A patch of nonpolar side chains with charged groups at its margins sets a binding partner two tasks at once: to match the shape of the patch, and to accommodate polar groups that would otherwise be in water. The target here, a CheW-like domain-containing protein from Oceanospirillales, presents such a site, and its partner is a helical minibinder of 76 residues.

Target sequence: MSTPFELLLDLDQRARANSDGLPAQQDLKQYWSGVGFSLAGERCVAPLSEVAEILHVPDSITLVPGVKSWMKGVANSRGRLLLVMDLGEFLGLEPSSASTTRRILVLEQGDLICGLIVDGVQGMQHFEADTFSDCIPASTSEALQPFLAGSYQREASYLVFSLFTLAEHASFMQVALETA

Starting binder sequence: NRRERDEEFHVGAIFVLVLGYDKLGDDEQTEYWTRKAENLIRSVYRRTKSEENKRHLEFMQRLLDKFVAEYEKRKQ

Predicted complex (target, then binder):
Amino acid sequence: MSTPFELLLDLDQRARANSDGLPAQQDLKQYWSGVGFSLAGERCVAPLSEVAEILHVPDSITLVPGVKSWMKGVANSRGRLLLVMDLGEFLGLEPSSASTTRRILVLEQGDLICGLIVDGVQGMQHFEADTFSDCIPASTSEALQPFLAGSYQREASYLVFSLFTLAEHASFMQVALETA
Amino acid sequence: NRRERDEEFHVGAIFVLVLGYDKLGDDEQTEYWTRKAENLIRSVYRRTKSEENKRHLEFMQRLLDKFVAEYEKRKQ
């Protein structure tokens, strides 16, 4: 079943696709909000409904043997284990910042909580809805493209990075190391 | 398709939880999540239309079977 956040995302997308659905006369500008983050020098923004919380990278991550290096292991979060994944490593990208700026974007799916390490988090970002484009800038890394829903333009392009799309693509059948 | 992809992600995630709880020595949680993984693999396998997904689930089942065999051996 869809979560309330997914329903809000669906309603927002339909409103943007319908040009005659402009907002009420009090505000001719519609805004979209997300969580800004940095990944390998790219400006990204995750839909607000997809981010459960933002954490510092835990000091204590329990390493899990036999998995790919981007699966860093597990850490305790509110009595449940958080699966900690290095998103840049997963995508094959080089970090663009010092490790002290790194943060974790948390997404929740059922009983599972997944933490995605990113290069930095800038917090809530707001964009005018009419600056959205389905087009992805040609300079965008190929590794990012499967997860991008589009871009917003402000002082620069911000890539809308869907964590739910990533979760659909992150197959833990590929998490095990091949030890032929 | 989206629901199938979400469930496939859960299979991988649960497998990492099984390994994590085993590393921490929590047998109760290890066994609980192992059972959940077996059930989920079986469920998704029956419902998926993708031959690639079926092959991936068969691989995950083999990994889980190897884990269970090693886990049981350590308990002797």
């Amino acid at each position: 079943m869809s979560t309330p956040f997914e329903l809000l995302l669906d309603l927002d997308q339909r409103a943007r696709a319908n040009s005659d659905g402009l907002p009420a006369q009090q505000d001719l500008k519609q805004y979209w909000s997300g969580v800004g983050f940095s990944l390998a020098g790219e400006r990204c923004v995750a839909p607000l409904s997809e981010v459960a919380e933002i954490l510092h990278v835990p000091d204590s991550i329990t390493l899990v043997p036999g998995v790919k290096s981007w699966m860093k292991g597990v850490a305790n979060s509110r009595g449940r284990l958080l699966l900690v994944m290095d998103l840049g490593e997963f995508l094959g990208l080089e970090p663009s910042s010092a490790s002290t700026t790194r943060r974790i974007l948390v997404l929740e799916q059922g009983d599972l909580i997944c933490g995605l390490i990113v290069d930095g988090v800038q917090g809530m970002q707001h964009f005018e809805a009419d600056t959205f484009s389905d087009c992805i800038p040609a300079s965008t890394s190929e590794a990012l493209q499967p997860f991008l829903a589009g871009s917003y333009q402000r002082e620069a392009s911000y890539l809308v990075f869907s964590l739910f799309t990533l979760a659909e693509h992150a197959s833990f059948m590929q998490v095990a190391l091949e030890t032929a | 398709n989206r629901r199938e992809r979400d469930e496939e992600f859960h299979v991988g995630a649960i497998f990492v939880l099984v390994l994590g709880y085993d590393k921490l020595g929590d047998d109760e949680q290890t066994e609980y999540w192992t059972r959940k993984a077996e059930n989920l693999i079986r469920s998704v396998y029956r419902r998926t239309k993708s031959e690639e997904n079926k092959r991936h689930l068969e691989f995950m089942q083999r990994l889980l079977d190897k884990f269970v065999a090693e886990y049981e051996k350590r308990k002797q």

All structures and outcomes below are a model's in silico predictions of binding, and none is measured.

The binder's first helix lies across the target's strand residues L81, L83, L112 and C114. Its early turns meet a target helix bearing A167, E168, F172 and M173, and its far end reaches the loop holding T62 and V64. Other target loops, at Q109 to D111 and Q174 to E178, border the site. Each round makes one replacement in the binder and compares the variant with the template, the best design up to that point.

The first round makes H10I in the first helix, and predicted binding is weaker. Histidine here lies against the target's L112 and hydrogen bonds to the backbone of Q109. An isoleucine side chain cannot form that bond, which is a plausible cause, although the variant cannot be placed on the target reliably enough to tell. H10 stays.

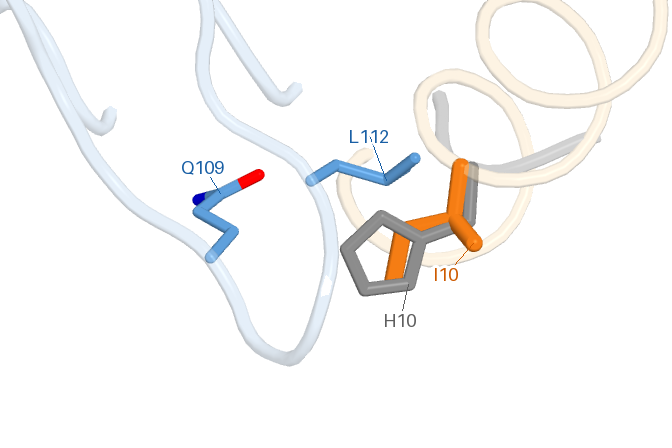
H10I, with the variant laid onto the earlier design's pose, beside target Q109 and L112; in close-ups the old side chain is gray, the new one orange and the target's residues blue. Only one of the repeated predictions is pictured each time, with dashes for its possible hydrogen bonds; the discussion ignores those that don't recur across predictions.

With F9Y, one residue earlier, computed binding is about unchanged. Phenylalanine rests on the target's C114, A167 and F172, whereas tyrosine lies against E168, A170 and M173 and hydrogen bonds to the E168 backbone. The exchange of a nonpolar seat for a more polar one appears to be roughly even, and the template keeps F9.

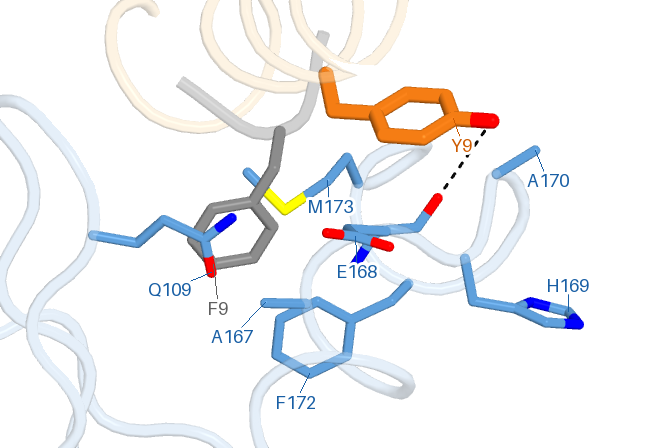
F9Y with the target's Q109, A167 to A170, F172 and M173.

F15Y, also in the first helix, outperforms the template in silico by a wide margin. Phenylalanine has no consistent contact with the target, and tyrosine only grazes A176, so the contacts do not explain a gain of this size. A hydroxyl may simply suit a partly exposed ring at the edge of the interface. The variant becomes the template.

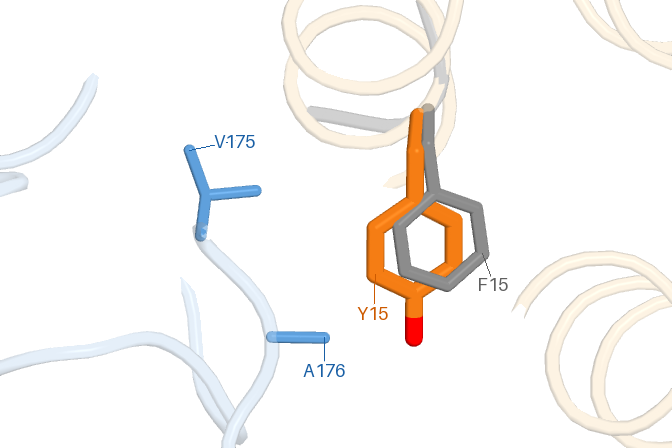
F15Y near the target's V175 and A176.

In the third helix, F59L makes no clear difference to predicted binding. The ring lies along the target's A176 and E178, and the smaller leucine retains only E178. Elsewhere, the binder's R2 loses its salt bridge to target E168. Neither lost interaction seems to bear much load, and the replacement is not adopted.

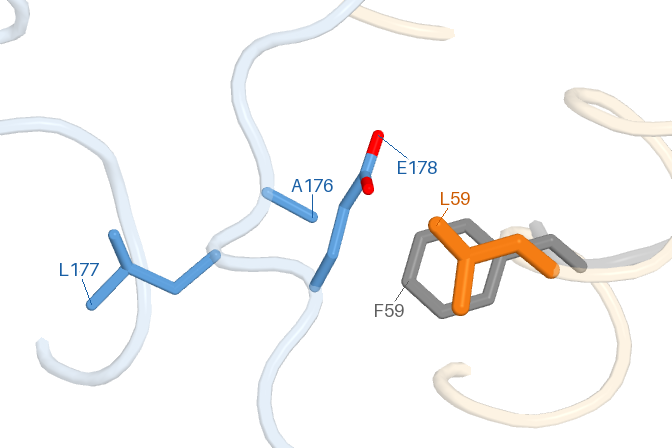
F59L alongside target residues A176, L177 and E178.

The next round tries V16L in the first helix, and computed binding goes down sharply. Valine nestles among the target's V64, M71, L83 and V175, while the leucine variant yields no trustworthy bound structure. Both side chains are nonpolar, so shape is the likely issue: leucine is longer and branches farther from the backbone, which a snug site may not allow. V16 is retained.

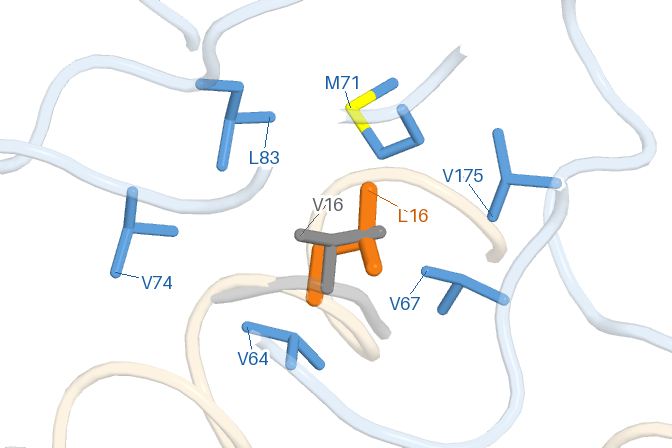
V16L with the target's V64, V67, M71, V74, L83 and V175.

L63F, in the third helix, is computed to be unfavorable. Leucine scarcely reaches the target's A176, whereas phenylalanine spreads over A176, L177 and E178. At the same time, target M173 loses its contact with the binder's F9 and gains one with L57. The larger ring may shift the binder's seating, so that extra contact at the rim comes at a cost to the central fit. The template keeps L63.

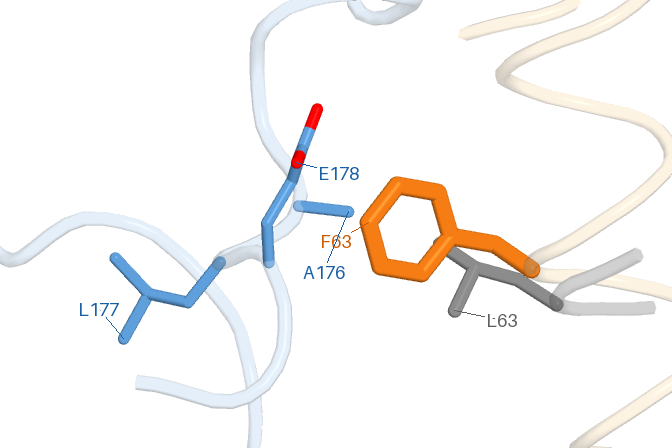
L63F beside the target loop residues A176, L177 and E178.

Back in the first helix, L17F underperforms in silico. Old and new side chains touch the same target residues, L81, L83 and L112, so the identity of the partners offers no explanation. A flat, rigid ring may mesh with these strand leucines less well than a branched aliphatic chain does. L17 remains.

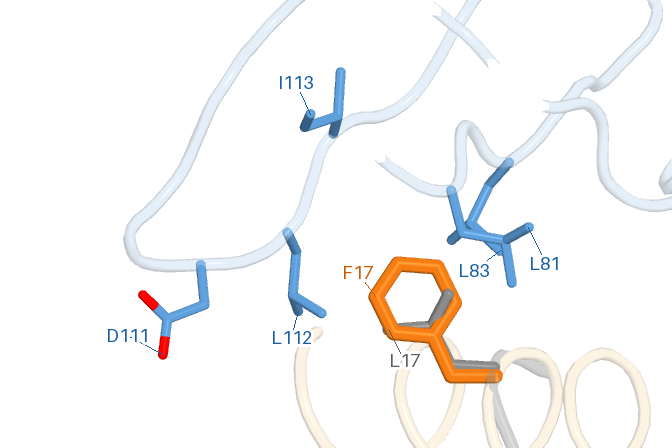
L17F with target L81, L83, D111, L112 and I113.

One helical turn earlier, A13M gives stronger predicted binding. Alanine reaches only the target's L112. Methionine keeps that contact and extends to M71, L83, M85 and F172, while the binder's H10 now also leans on target Q109. The likely reading is that alanine leaves a nonpolar hollow unfilled, and a flexible, unbranched chain can follow its contours. M13 joins Y15 in the template.

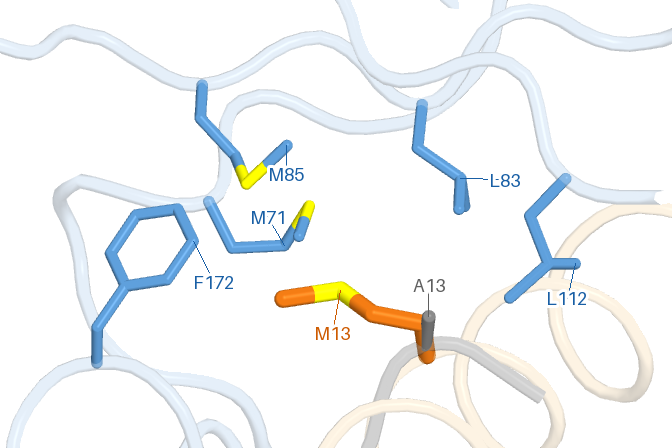
A13M among the target's M71, L83, M85, L112 and F172.

K36R, in the second helix, leaves computed binding about level. Lysine forms a salt bridge with the target's D111, and so does arginine. The positive charge is preserved, and the shape of the group carrying it seems to matter little. The template keeps lysine.

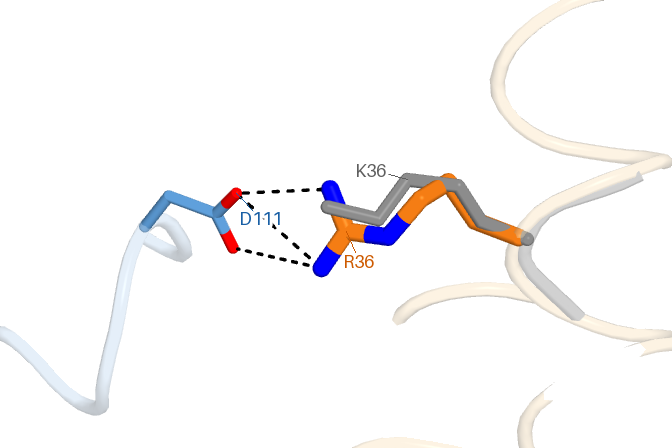
K36R opposite the target's D111.

Near the start of the first helix, R5V is about neutral in silico. Arginine makes only glancing contact with the target's E168, A170 and M173, and valine instead rests against Q109. When such different side chains perform alike, the position probably contributes little in this template. R5 stays.

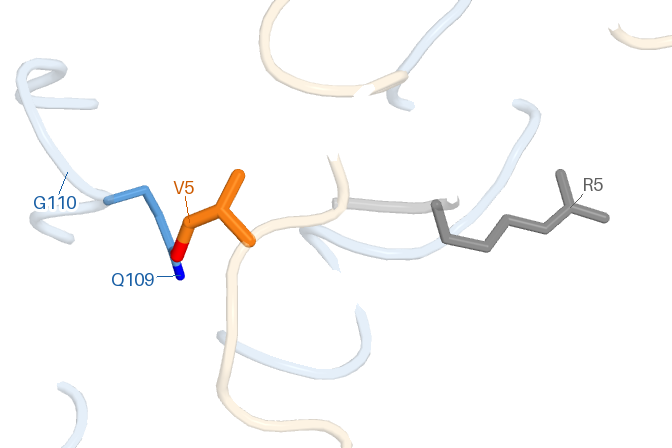
R5V, with the old binder laid onto the new pose, near target Q109 and G110.

At the adjacent position, D6L makes computed binding go up. Aspartate holds a negative charge close to the target's E168, itself negative. Leucine removes that pairing and lies against A167 and E168. Around it, the binder's R5 gains a salt bridge with E168 and R2 settles against the same glutamate. Farther along, binder M13 exchanges target F172 for V175, while binder F9 and I14 lose touch with target M173 and L112, respectively. Relief of repulsion and new nonpolar contact may both help, and this round cannot separate them. L6 is carried forward.

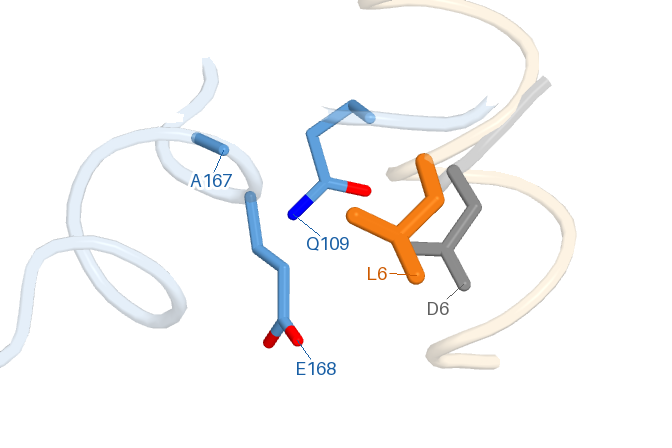
D6L with the target's Q109, A167 and E168.

G20M, toward the far end of the first helix, makes predicted binding much weaker. Glycine sits just within reach of the target's V64, V74 and L81, and no dependable placement emerges for the methionine variant. The helix probably passes so close to the target here that a long side chain has little room. G20 is kept.

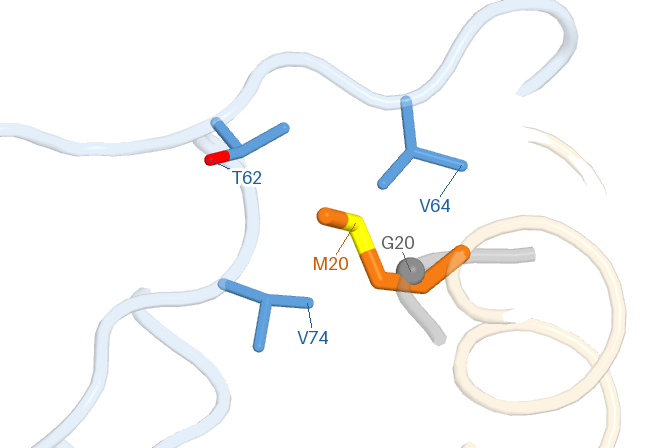
G20M with target residues T62, V64 and V74.

In the middle of the same helix, I14Y is computed to be favorable. Isoleucine only brushes the target's L112, whereas tyrosine lies on D111 and L112 and hydrogen bonds to D111. Target L112 also gains contact with the binder's F9 and loses it with L17. Tyrosine seems suited to this boundary, offering a ring to the leucine and a hydroxyl to the aspartate. Y14 enters the template.

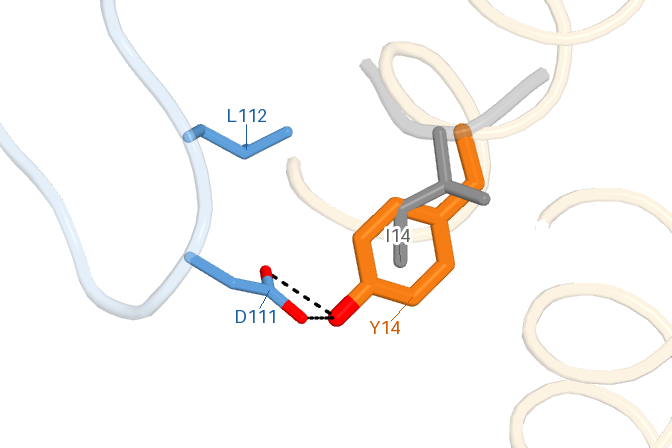
I14Y beside the target's D111 and L112.

With F59N in the third helix, predicted binding holds roughly steady. The ring's contacts with the target's A176 and E178 dwindle to a faint touch on E178. Since leucine and now a small polar residue are both tolerated, the aromatic contact looks dispensable. With no gain from the change, F59 stays.

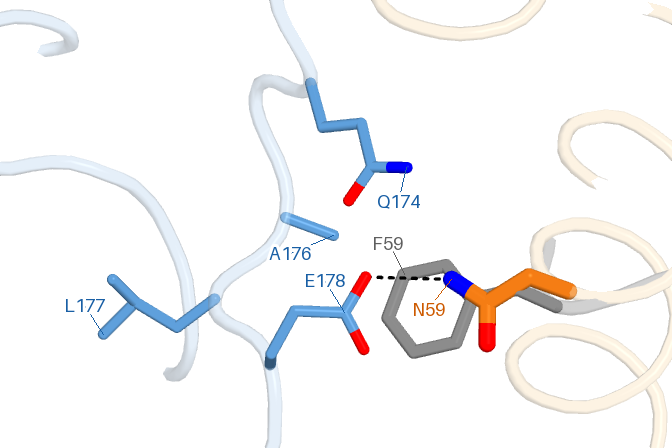
F59N near target Q174, A176, L177 and E178.

E8V, in the first helix, performs on a par with the template in silico. Glutamate lies against the target's M173 without forming a salt bridge across the interface, and valine touches S171 instead. One peripheral contact apparently stands in for another, and the replacement is set aside.

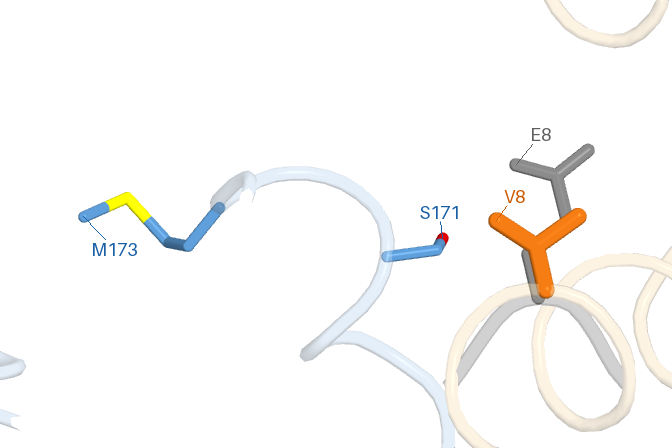
E8V with the target's S171 and M173.

The third-helix replacement H56F has little effect on computed binding. Histidine rests on the target's Q174, while phenylalanine only skims M173. The more hydrophobic ring presumably buries too little surface to offer an advantage, and H56 is retained.

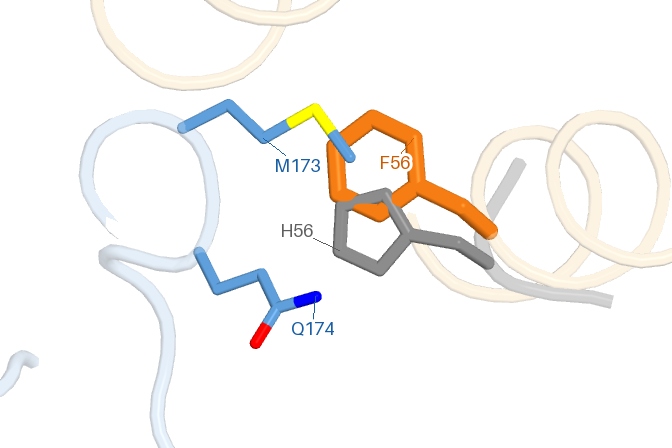
H56F next to target M173 and Q174.

G20M is tried again, now in the template carrying Y14, and it underperforms in silico by a large margin. This time a bound structure is available: methionine presses on the target's V64, V74 and L81, which glycine hardly touches, and the binder's L24 loses its contact with L81. This fits the idea that added bulk props the end of the helix away from the target. Glycine remains.

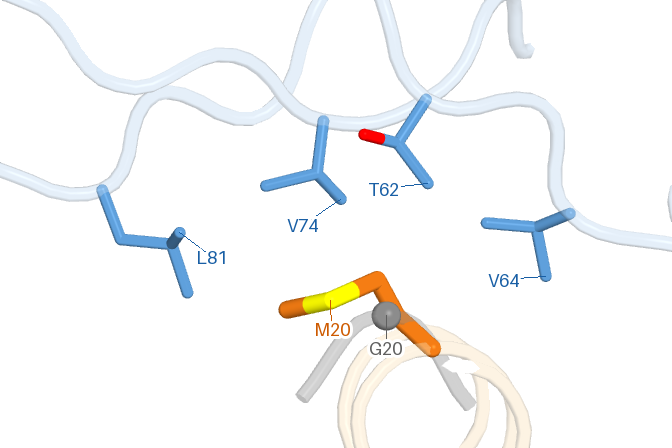
G20M among the target's T62, V64, V74 and L81.

V16L is also repeated in the current template, and predicted binding is much weaker. Leucine keeps valine's contacts with the target's M71, L83 and V175 and adds V67. However, the binder's M13 loses M71 and V175 while gaining C114, and binder R5 loses a hydrogen bond to the target's E168 backbone. Crowding of M13 cannot be the whole cause, because leucine is also unfavorable with alanine at position 13. A site that is simply too tight for leucine would fit both rounds. V16 stays.

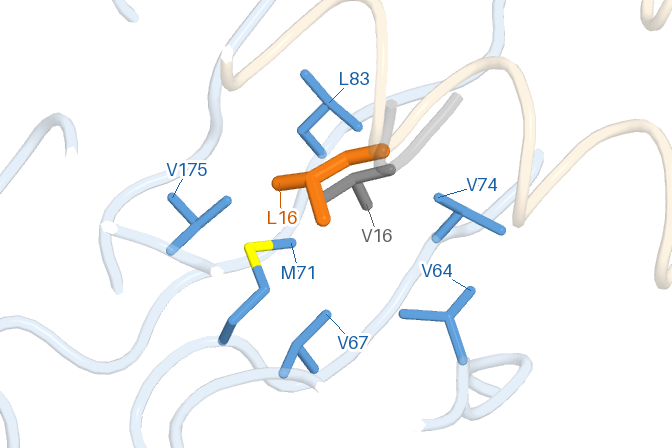
V16L surrounded by target V64, V67, M71, V74, L83 and V175.

The best design of the series carries D6L, A13M, I14Y and F15Y, all in the first helix. Its predicted binding is far stronger than that of the start, and its interface is modelled with confidence.

Final binder sequence: NRRERLEEFHVGMYYVLVLGYDKLGDDEQTEYWTRKAENLIRSVYRRTKSEENKRHLEFMQRLLDKFVAEYEKRKQ

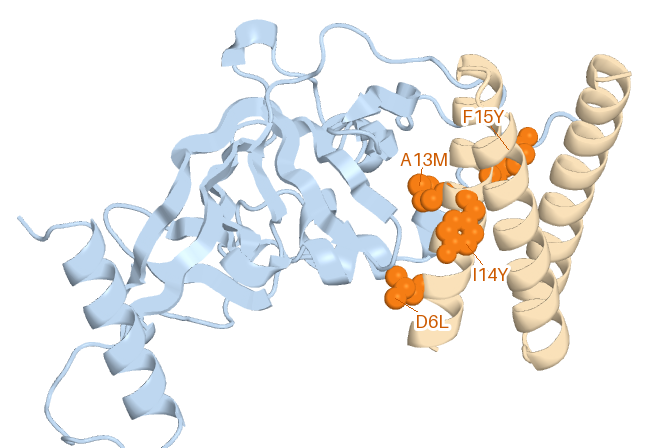
The whole final complex, with the target pale blue, the binder pale orange and the side chains that differ from the start as orange spheres.

For this target, the predictions favor a binder whose first helix carries the interface, with side chains sized to each part of the nonpolar patch. Position 13 is better served by a long, flexible methionine reaching the target's M71, L83 and M85 than by alanine. Nearby, the preference is for less bulk: valine over leucine at 16, leucine over phenylalanine at 17, and glycine over methionine at 20. At position 9, either phenylalanine or tyrosine serves.

At the margins, the predictions favor histidine at binder position 10 for the target's Q109 backbone, tyrosine at 14 for D111 and L112, and an uncharged leucine at 6 beside E168. Tyrosine at 15 is strongly favored for reasons the contacts leave open. Lysine and arginine at 36 pair about equally well with target D111, and binder positions 5, 8, 56 and 59 tolerate the replacements tried. The features to avoid, on computed evidence, are a negative charge at 6, the loss of the hydrogen bonding side chain at 10, phenylalanine at 17 or 63 and, above all, extra bulk at 16 or 20.